Researcher: The target is a DUF4242 domain-containing protein from a Dehalococcoidia bacterium: MGIGYAATAEPAVTFFVTEDRLGLAAQLVRPDGTDQARVERLPGEPDQWFAPGMNEFLVIRNFPLATTFAQLATALQEGKGAACGLQPIQRVDSYWDSTHARSYCLYRAGSSKVLHDAFLWLGLPAASIHAVRPLPRDA

The starting binder is this nanobody: EVQLQASGGGLVQAGGSLRLSCAASRSISRFYTWGWYRQAPGKQRELVASITSDGRTNYPDSVKGRFAISRDNAENTVYLQMNSLKPEDTAVYYCNTTNIFLFSFWGQGTQVTVSS

The two are predicted to dock like this:
């Protein structure tokens, strides 16, 4: 049993995070194949409030291979108590794949353009952004 | 927790200059970008300057060539030099720092009023 998200537009992407006795694993399913990796959940509480009209997005970012979980976790802990984003942007959850130096982050925002502009404007690492919806989990 | 202190606002004649400063309570890692924003009454907050950890700056066209952001890493401070001020630059100015996951710390605003 895990958490799943499906793209609401093309490309048809599905993202799953499952937990087993070895920890968390992420699976990214695309029309041309499936990527799998062990992941660690990055720290930080999701924002408590969810404004009507917001959509969910999966943001995938590739980092330099020297990037570590500890560096990213420290940056997130430095952000404790901080509000998300330049506009109403909420971080839902983030997962780190140390093998590929890659993050999978769930955000709520008004549009993918809001997220794209935020990352570009702030000079942050490149990202792909997929509009997603949560999949039912207890059925 | 990081606290940001913005200062330097005031009343100035059109064509004049002001320098805003924003001091952080401690050093901020390379995973943060600093920014200055402004908000006029009834309008959305807008970015007017940003500076990355590696020193790249960005400005919207409305202030490009008139505003300059700089940082002093030894003092954990960023500055906004505002030249050739216009009445439309009147706003509350805010500094922030934003991490790679889009979490931001915001300073208290400082009022800038440009009279004709």
């Amino acid at each position: 049993m895990g958490i799943g998200y499906a793209a609401t537009a093309e490309p048809a992407v599905t993202f799953f995070v499952t937990e087993d006795r070895l920890g968390l694993a992420a699976q990214l399913v695309r029309p041309d194949g499936t990527d799998q990796a062990r992941v660690e959940r990055l720290p930080g509480e999701p924002d408590q409030w969810f404004a009507p009209g917001m959509n969910e997005f999966l943001v995938i970012r590739n980092f330099p291979l020297a990037t570590t979980f500890a560096q990213l976790a420290t940056a997130l802990q430095e952000g404790k108590g901080a509000a998300c984003g330049l506009q109403p942007i909420q971080r839902v959850d983030s997962y780190w794949d140390s093998t590929h130096a890659r993050s999978y982050c769930l955000y709520r925002a008004g549009s993918s353009k809001v997220l794209h502009d935020a990352f570009l404007w702030l000079g942050l690492p490149a990202a792909s952004i997929h509009a997603v919806r949560p999949l039912p989990r207890d059925a | 927790e990081v606290q940001l202190q913005a200062s330097g606002g005031g009343l100035v004649q059109a064509g004049g200059s002001l320098r805003l400063s924003c001091a952080a309570s401690r050093s901020i890692s390379r995973f943060y970008t600093w920014g200055w924003y402004r908000q006029a009454p009834g309008k959305q907050r807008e970015l007017v300057a940003s500076i990355t950890s590696d020193g790249r700056t960005n400005y919207p066209d409305s202030v490009k060539g008139r505003f300059a952001i700089s940082r002093d890493n030894a003092e954990n401070t960023v500055y906004l030099q505002m030249n050739s001020l216009k009445p439309e630059d009147t706003a509350v100015y805010y500094c922030n720092t934003t991490n790679i996951f889009l979490f931001s710390f915001w300073g208290q605003g400082t009022q800038v009023t440009v009279s004709s």

Modeller: Every structure and binding effect discussed here is computed, not measured.

Researcher: Numbering sequentially along each chain, the first mutant changes the binder's Asn99 to Glu and Ser104 to Asn, both in CDR3. What happens?

Modeller: The pair is predicted to be strongly deleterious, so the start remains the running best. Asn99 and Ser104 hydrogen-bond to the target backbone at Ala75 and Ala83, respectively. The mutant cannot be placed reliably, leaving the fate of those bonds unknown.

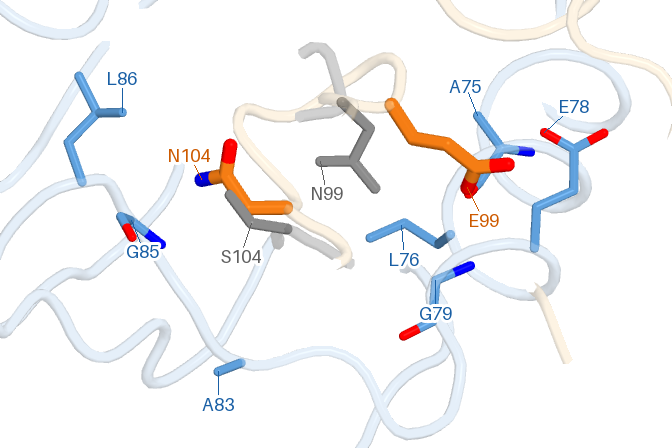
Asn99 to Glu and Ser104 to Asn, overlaid on the earlier pose, with old side chains gray, new ones orange and target residues, including Ala75 and Ala83, blue. In every panel, a dashed line is a polar contact in that particular model; the text goes by what most predictions agree on, which may be fewer bonds.

Researcher: What about Arg26 to Ser in CDR1 with Phe101 to Trp in CDR3?

Modeller: That is predicted to be neutral and is not kept. Trp101 retains phenylalanine's contacts with target Leu42, Leu72, Leu76 and Cys105 and reaches further, but hydrogen-bonds to Leu72 instead of Tyr107. Ser26 bonds to target Glu78, which arginine only grazes. The hydrophobic pocket apparently accepts either ring.

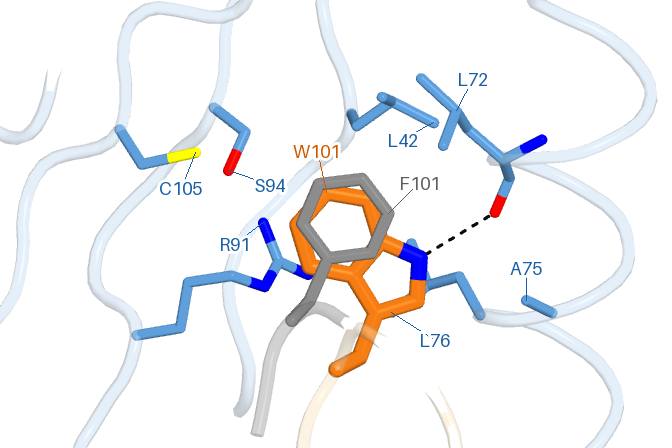
Phe101 to Trp, with target Leu42, Leu72, Leu76 and Cys105.

Researcher: And Phe101 to Asp with Phe105 to Leu, also in CDR3?

Modeller: The calculation strongly disfavors this mutant and finds no dependable pose. Burying a carboxylate among the target leucines around Phe101 is plausibly costly, though replacing Phe105, which rests against target Glu78, Gly79 and Ala82, may contribute.

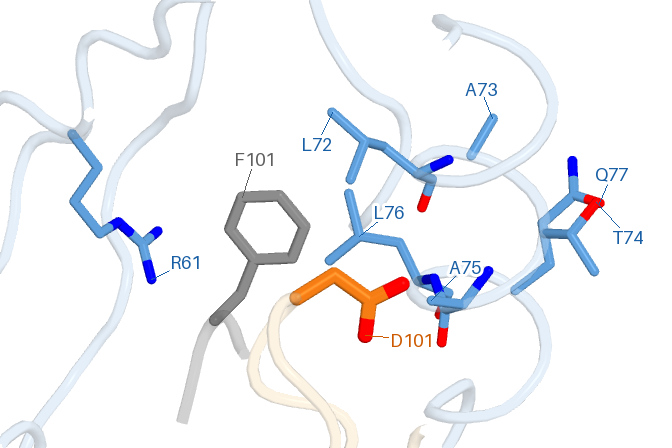
Phe101 to Asp, overlaid on the earlier pose, with target Leu72 and Leu76.

Researcher: What does Phe31 to Arg do in CDR1?

Modeller: The predicted effect is strongly negative. Phe31 lies against Gln71, Leu72 and Ala75 on a target helix, whereas the mutant has no trustworthy placement. A flexible, charged side chain probably suits this largely nonpolar patch poorly.

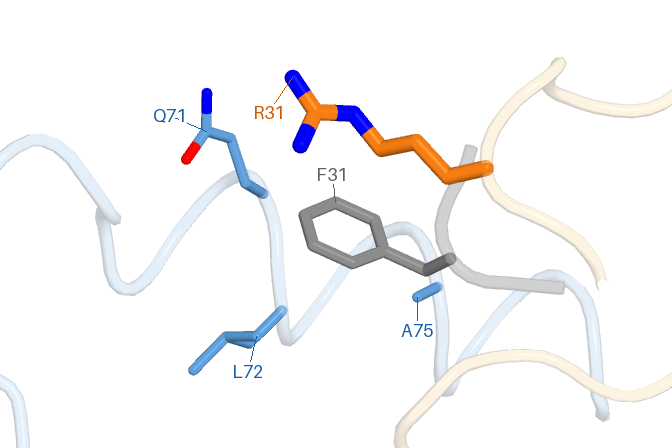
Phe31 to Arg, overlaid on the earlier pose, with target Gln71, Leu72 and Ala75.

Researcher: How about Tyr59 to Ile in CDR2 with Ser104 to Phe?

Modeller: It comes out behind in the prediction. Position 59 loses a faint contact with target Trp121. Phe104 leans on target Cys84 and Gly85 but lacks serine's backbone bond to Ala83, suggesting that bulk hinders the close approach of the backbones.

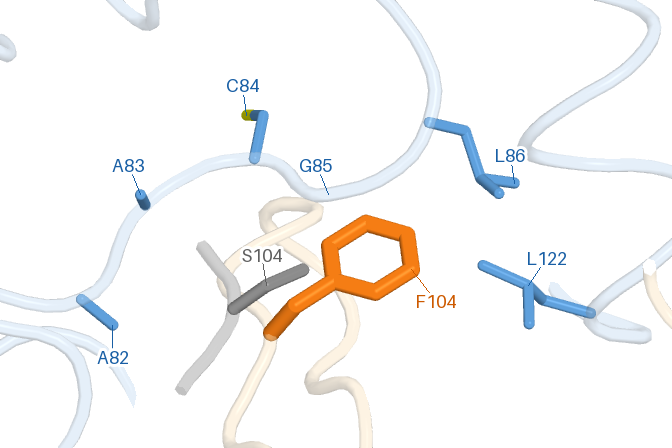
Ser104 to Phe, with target Ala83, Cys84 and Gly85.

Researcher: What about Ile100 to Val with Phe103 to Glu, both in CDR3?

Modeller: The pair is computed to be favorable and becomes the running best. Phe103 touches target Leu76, Ala82, Cys84 and Arg91; Glu103 instead forms a salt bridge with that arginine. Val100 keeps the backbone bond to target Arg61 and the contact with Phe63, losing Leu124. Charge pairing is a plausible source of the gain, but neither substitution is tested alone.

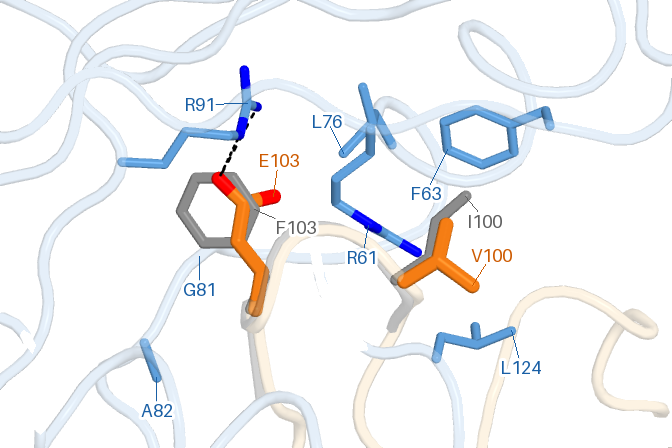
Ile100 to Val and Phe103 to Glu, with target Arg61, Phe63 and Arg91.

Researcher: From there, what does Phe105 to Ile do?

Modeller: It is predicted to be beneficial and is carried forward. Phenylalanine touches target Glu78 and Gly79, and isoleucine only Gly79. A smaller hydrophobic group may fit this helix end more comfortably, although the contacts alone do not explain the gain.

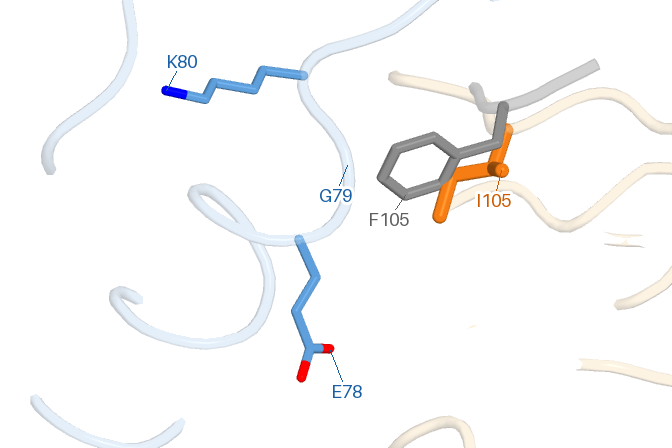
Phe105 to Ile, with target Glu78, Gly79 and Lys80.

Researcher: And Thr33 to Ala in CDR1 with Glu103 to Leu?

Modeller: This comes out far behind in the prediction. Leu103 meets target Leu76 and Gly79 but cannot form the salt bridge to Arg91. Ala33 touches target Trp121, giving up threonine's packing and hydrogen bond with Leu122. The binder's Phe31 also loses much of its helix contact, so several losses could share the blame.

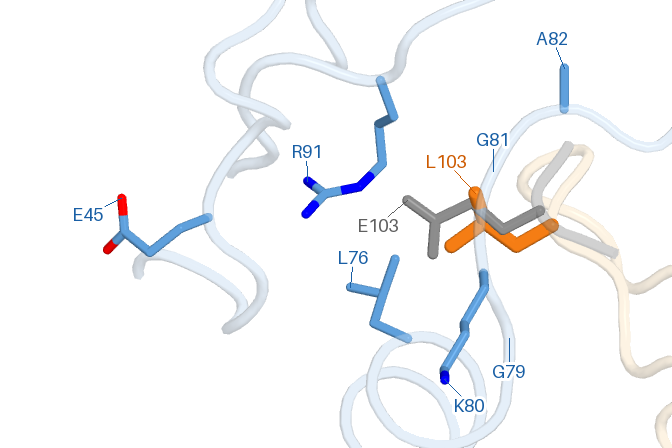
Glu103 to Leu, with target Leu76, Gly79 and Arg91.

Researcher: How does Phe31 to Ile fare?

Modeller: It is computed to be unfavorable. The ring spans target Thr67, Gln71, Leu72 and Ala75, while isoleucine reaches only Ala75. Hydrophobicity alone seems insufficient here without the ring's breadth.

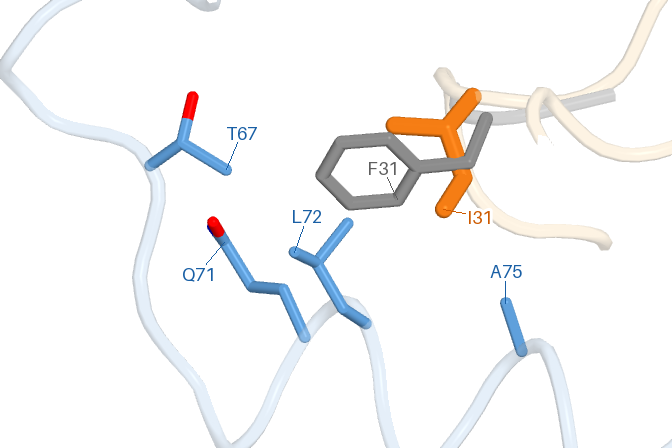
Phe31 to Ile, with target Thr67, Gln71, Leu72 and Ala75.

Researcher: What about Thr98 to Trp in CDR3?

Modeller: It is predicted to be severely deleterious. Threonine sits against target Leu122, and with tryptophan no convincing pose emerges. There may simply be too little room for an indole.

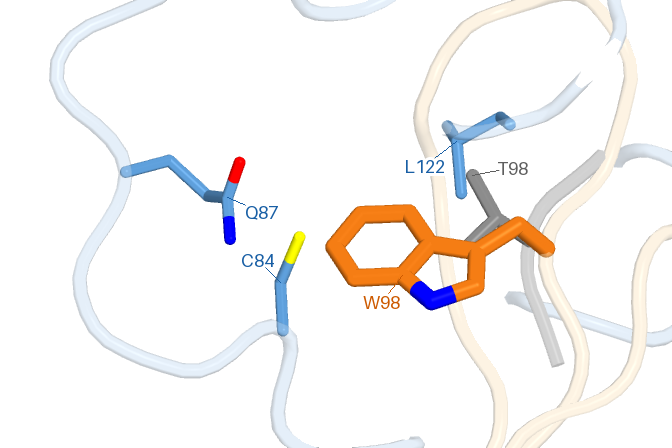
Thr98 to Trp, with target Cys84, Gln87 and Leu122.

Researcher: And Phe31 to Trp with Arg56 to Ser in CDR2?

Modeller: The predicted effect is negative. Trp31 keeps phenylalanine's partners and adds target Phe63, while Ser56 loses arginine's hydrogen bond to the backbone of target Gly123. That loss could outweigh the added packing, or the larger ring could fit less well.

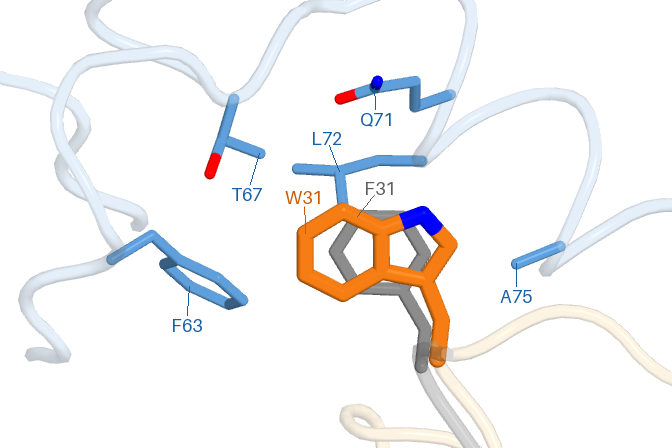
Phe31 to Trp, with target Phe63, Gln71, Leu72 and Ala75.

Researcher: What follows from Asn58 to Lys in CDR2 with Val100 to Gly?

Modeller: The pair is heavily disfavored by the calculation. Lys58 still touches target Trp121 but lacks asparagine's bond to the Leu120 backbone. Gly100 preserves the bond to target Arg61, yet has no side chain to meet Phe63 and may loosen the loop. The binder's Phe31 and Tyr32 lose contacts too.

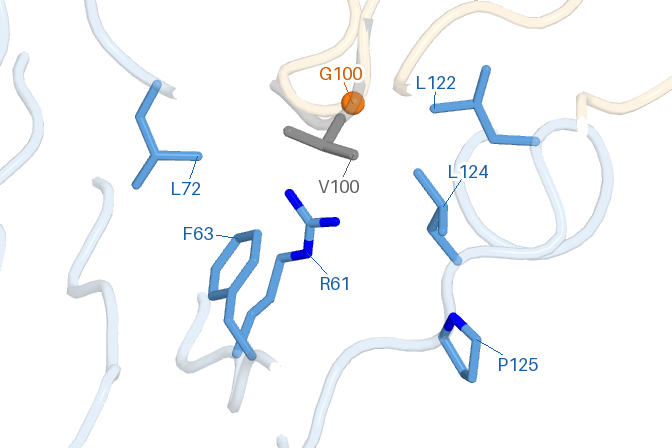
Val100 to Gly, with target Arg61 and Phe63.

Researcher: How about Asn58 to Gln with Leu102 to Trp in CDR3?

Modeller: This mutant is computed to be unfavorable. Gln58 reproduces asparagine's contacts, which tentatively points to position 102. Leucine nestles among target Ile89, Tyr107, Ala118 and Phe119; tryptophan loses Tyr107 and spreads to Ala83, Leu86 and Leu122. Wider contact need not mean a better fit.

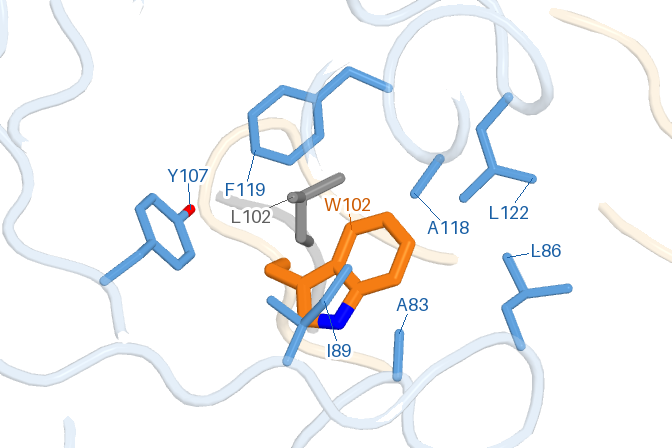
Leu102 to Trp, with target Ile89, Tyr107, Ala118 and Phe119.

Researcher: And Ser50 to Trp in CDR2 with Ser104 to Leu?

Modeller: It is predicted to be deleterious. Position 50 trades a hydrogen bond to the target backbone at Trp121 for one at Leu120. Ser104 by now only skims target Gly79, Gly81 and Ala82, whereas leucine meets Leu122. The binder's Phe31 loses most of its contacts, suggesting that the added bulk shifts the nanobody.

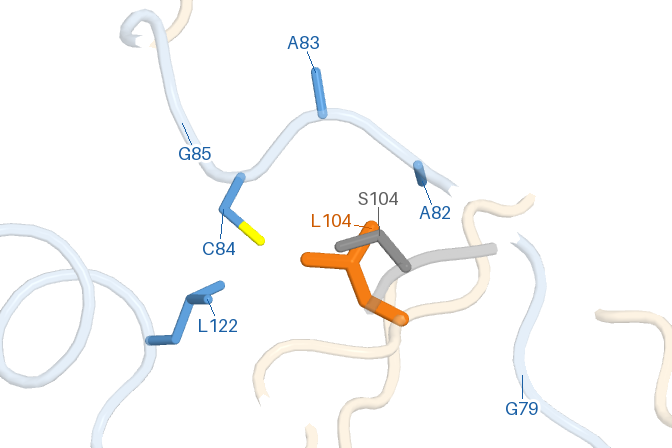
Ser104 to Leu, with target Gly79, Ala82 and Leu122.

Researcher: What about Phe31 to Thr with Ser104 to Gln?

Modeller: The predicted effect is large and negative. Thr31 makes no lasting contact where the ring covered the target helix, and Gln104 merely brushes target Gln87 and Pro88. A salt bridge from binder Arg26 to target Glu78 also disappears. Losing the ring probably matters, given the single substitutions at 31.

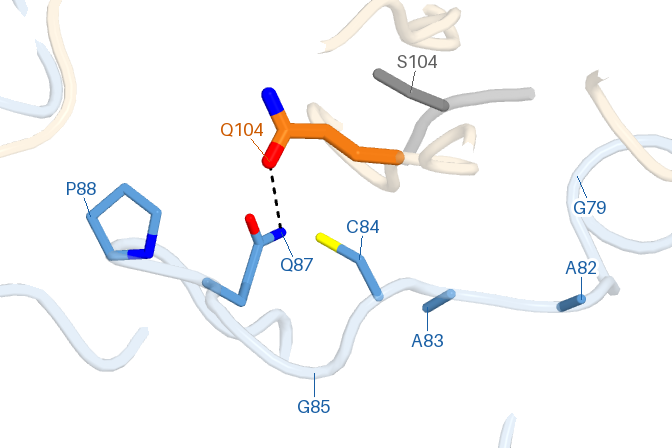
Ser104 to Gln, with target Ala82, Gln87 and Pro88.

Researcher: And Arg26 to Lys with Ser104 to Gly?

Modeller: This comes out ahead in the prediction and becomes the running best. Lys26 gives up the salt bridge to target Glu78, but Gly104 replaces serine's glancing contacts with a backbone-to-backbone bond to target Ala82. The binder's framework Trp106 also gains a bond to the backbone of target Ala83. Removing the side chain may let the chains approach more closely, though glycine's contribution is not isolated.

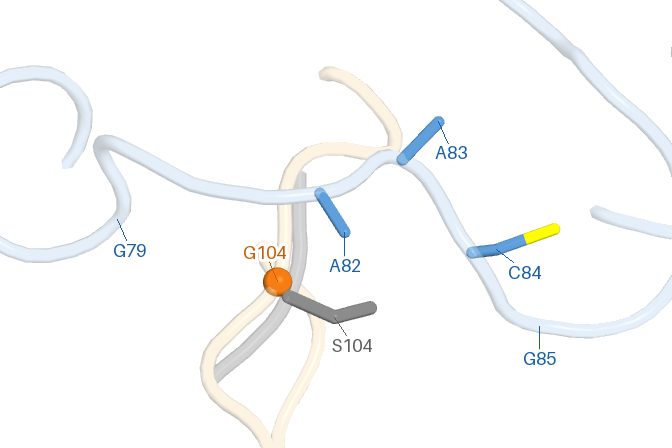
Ser104 to Gly, with target Gly79, Ala82 and Ala83.

Researcher: Which design is best overall?

Modeller: The one combining Arg26 to Lys, Ile100 to Val, Phe103 to Glu, Ser104 to Gly and Phe105 to Ile. It comes out far ahead of the start in the prediction, with a confidently modelled interface: EVQLQASGGGLVQAGGSLRLSCAASKSISRFYTWGWYRQAPGKQRELVASITSDGRTNYPDSVKGRFAISRDNAENTVYLQMNSLKPEDTAVYYCNTTNVFLEGIWGQGTQVTVSS

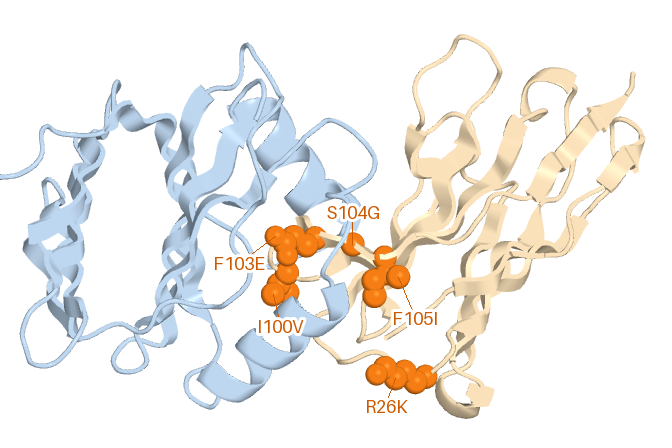
The final complex, with the target pale blue, the binder pale orange and side chains that differ from the start as orange spheres.

Researcher: What does this target want from a binder?

Modeller: The predictions favor a hydrophobic CDR3 core: valine at 100 against target Phe63, an aromatic ring at 101 among the target's leucines, and leucine at 102 beside target Ile89 and Phe119. Next to that core, they favor glutamate at 103 to pair with target Arg91, glycine at 104 for backbone bonding, and isoleucine over phenylalanine at 105. Phenylalanine at 31 covers the target helix around Leu72, while the binder's Thr33, Ser50, Arg56 and Asn58 hydrogen-bond to the target backbone from Leu120 to Gly123.

They disfavor losing the ring at 31, charge at 101, stripping the side chain from 100, and added bulk at 98, 102 or 104. Only the preferences at 31, 98 and 105 rest on single substitutions; the others are inferred from paired changes and modelled contacts.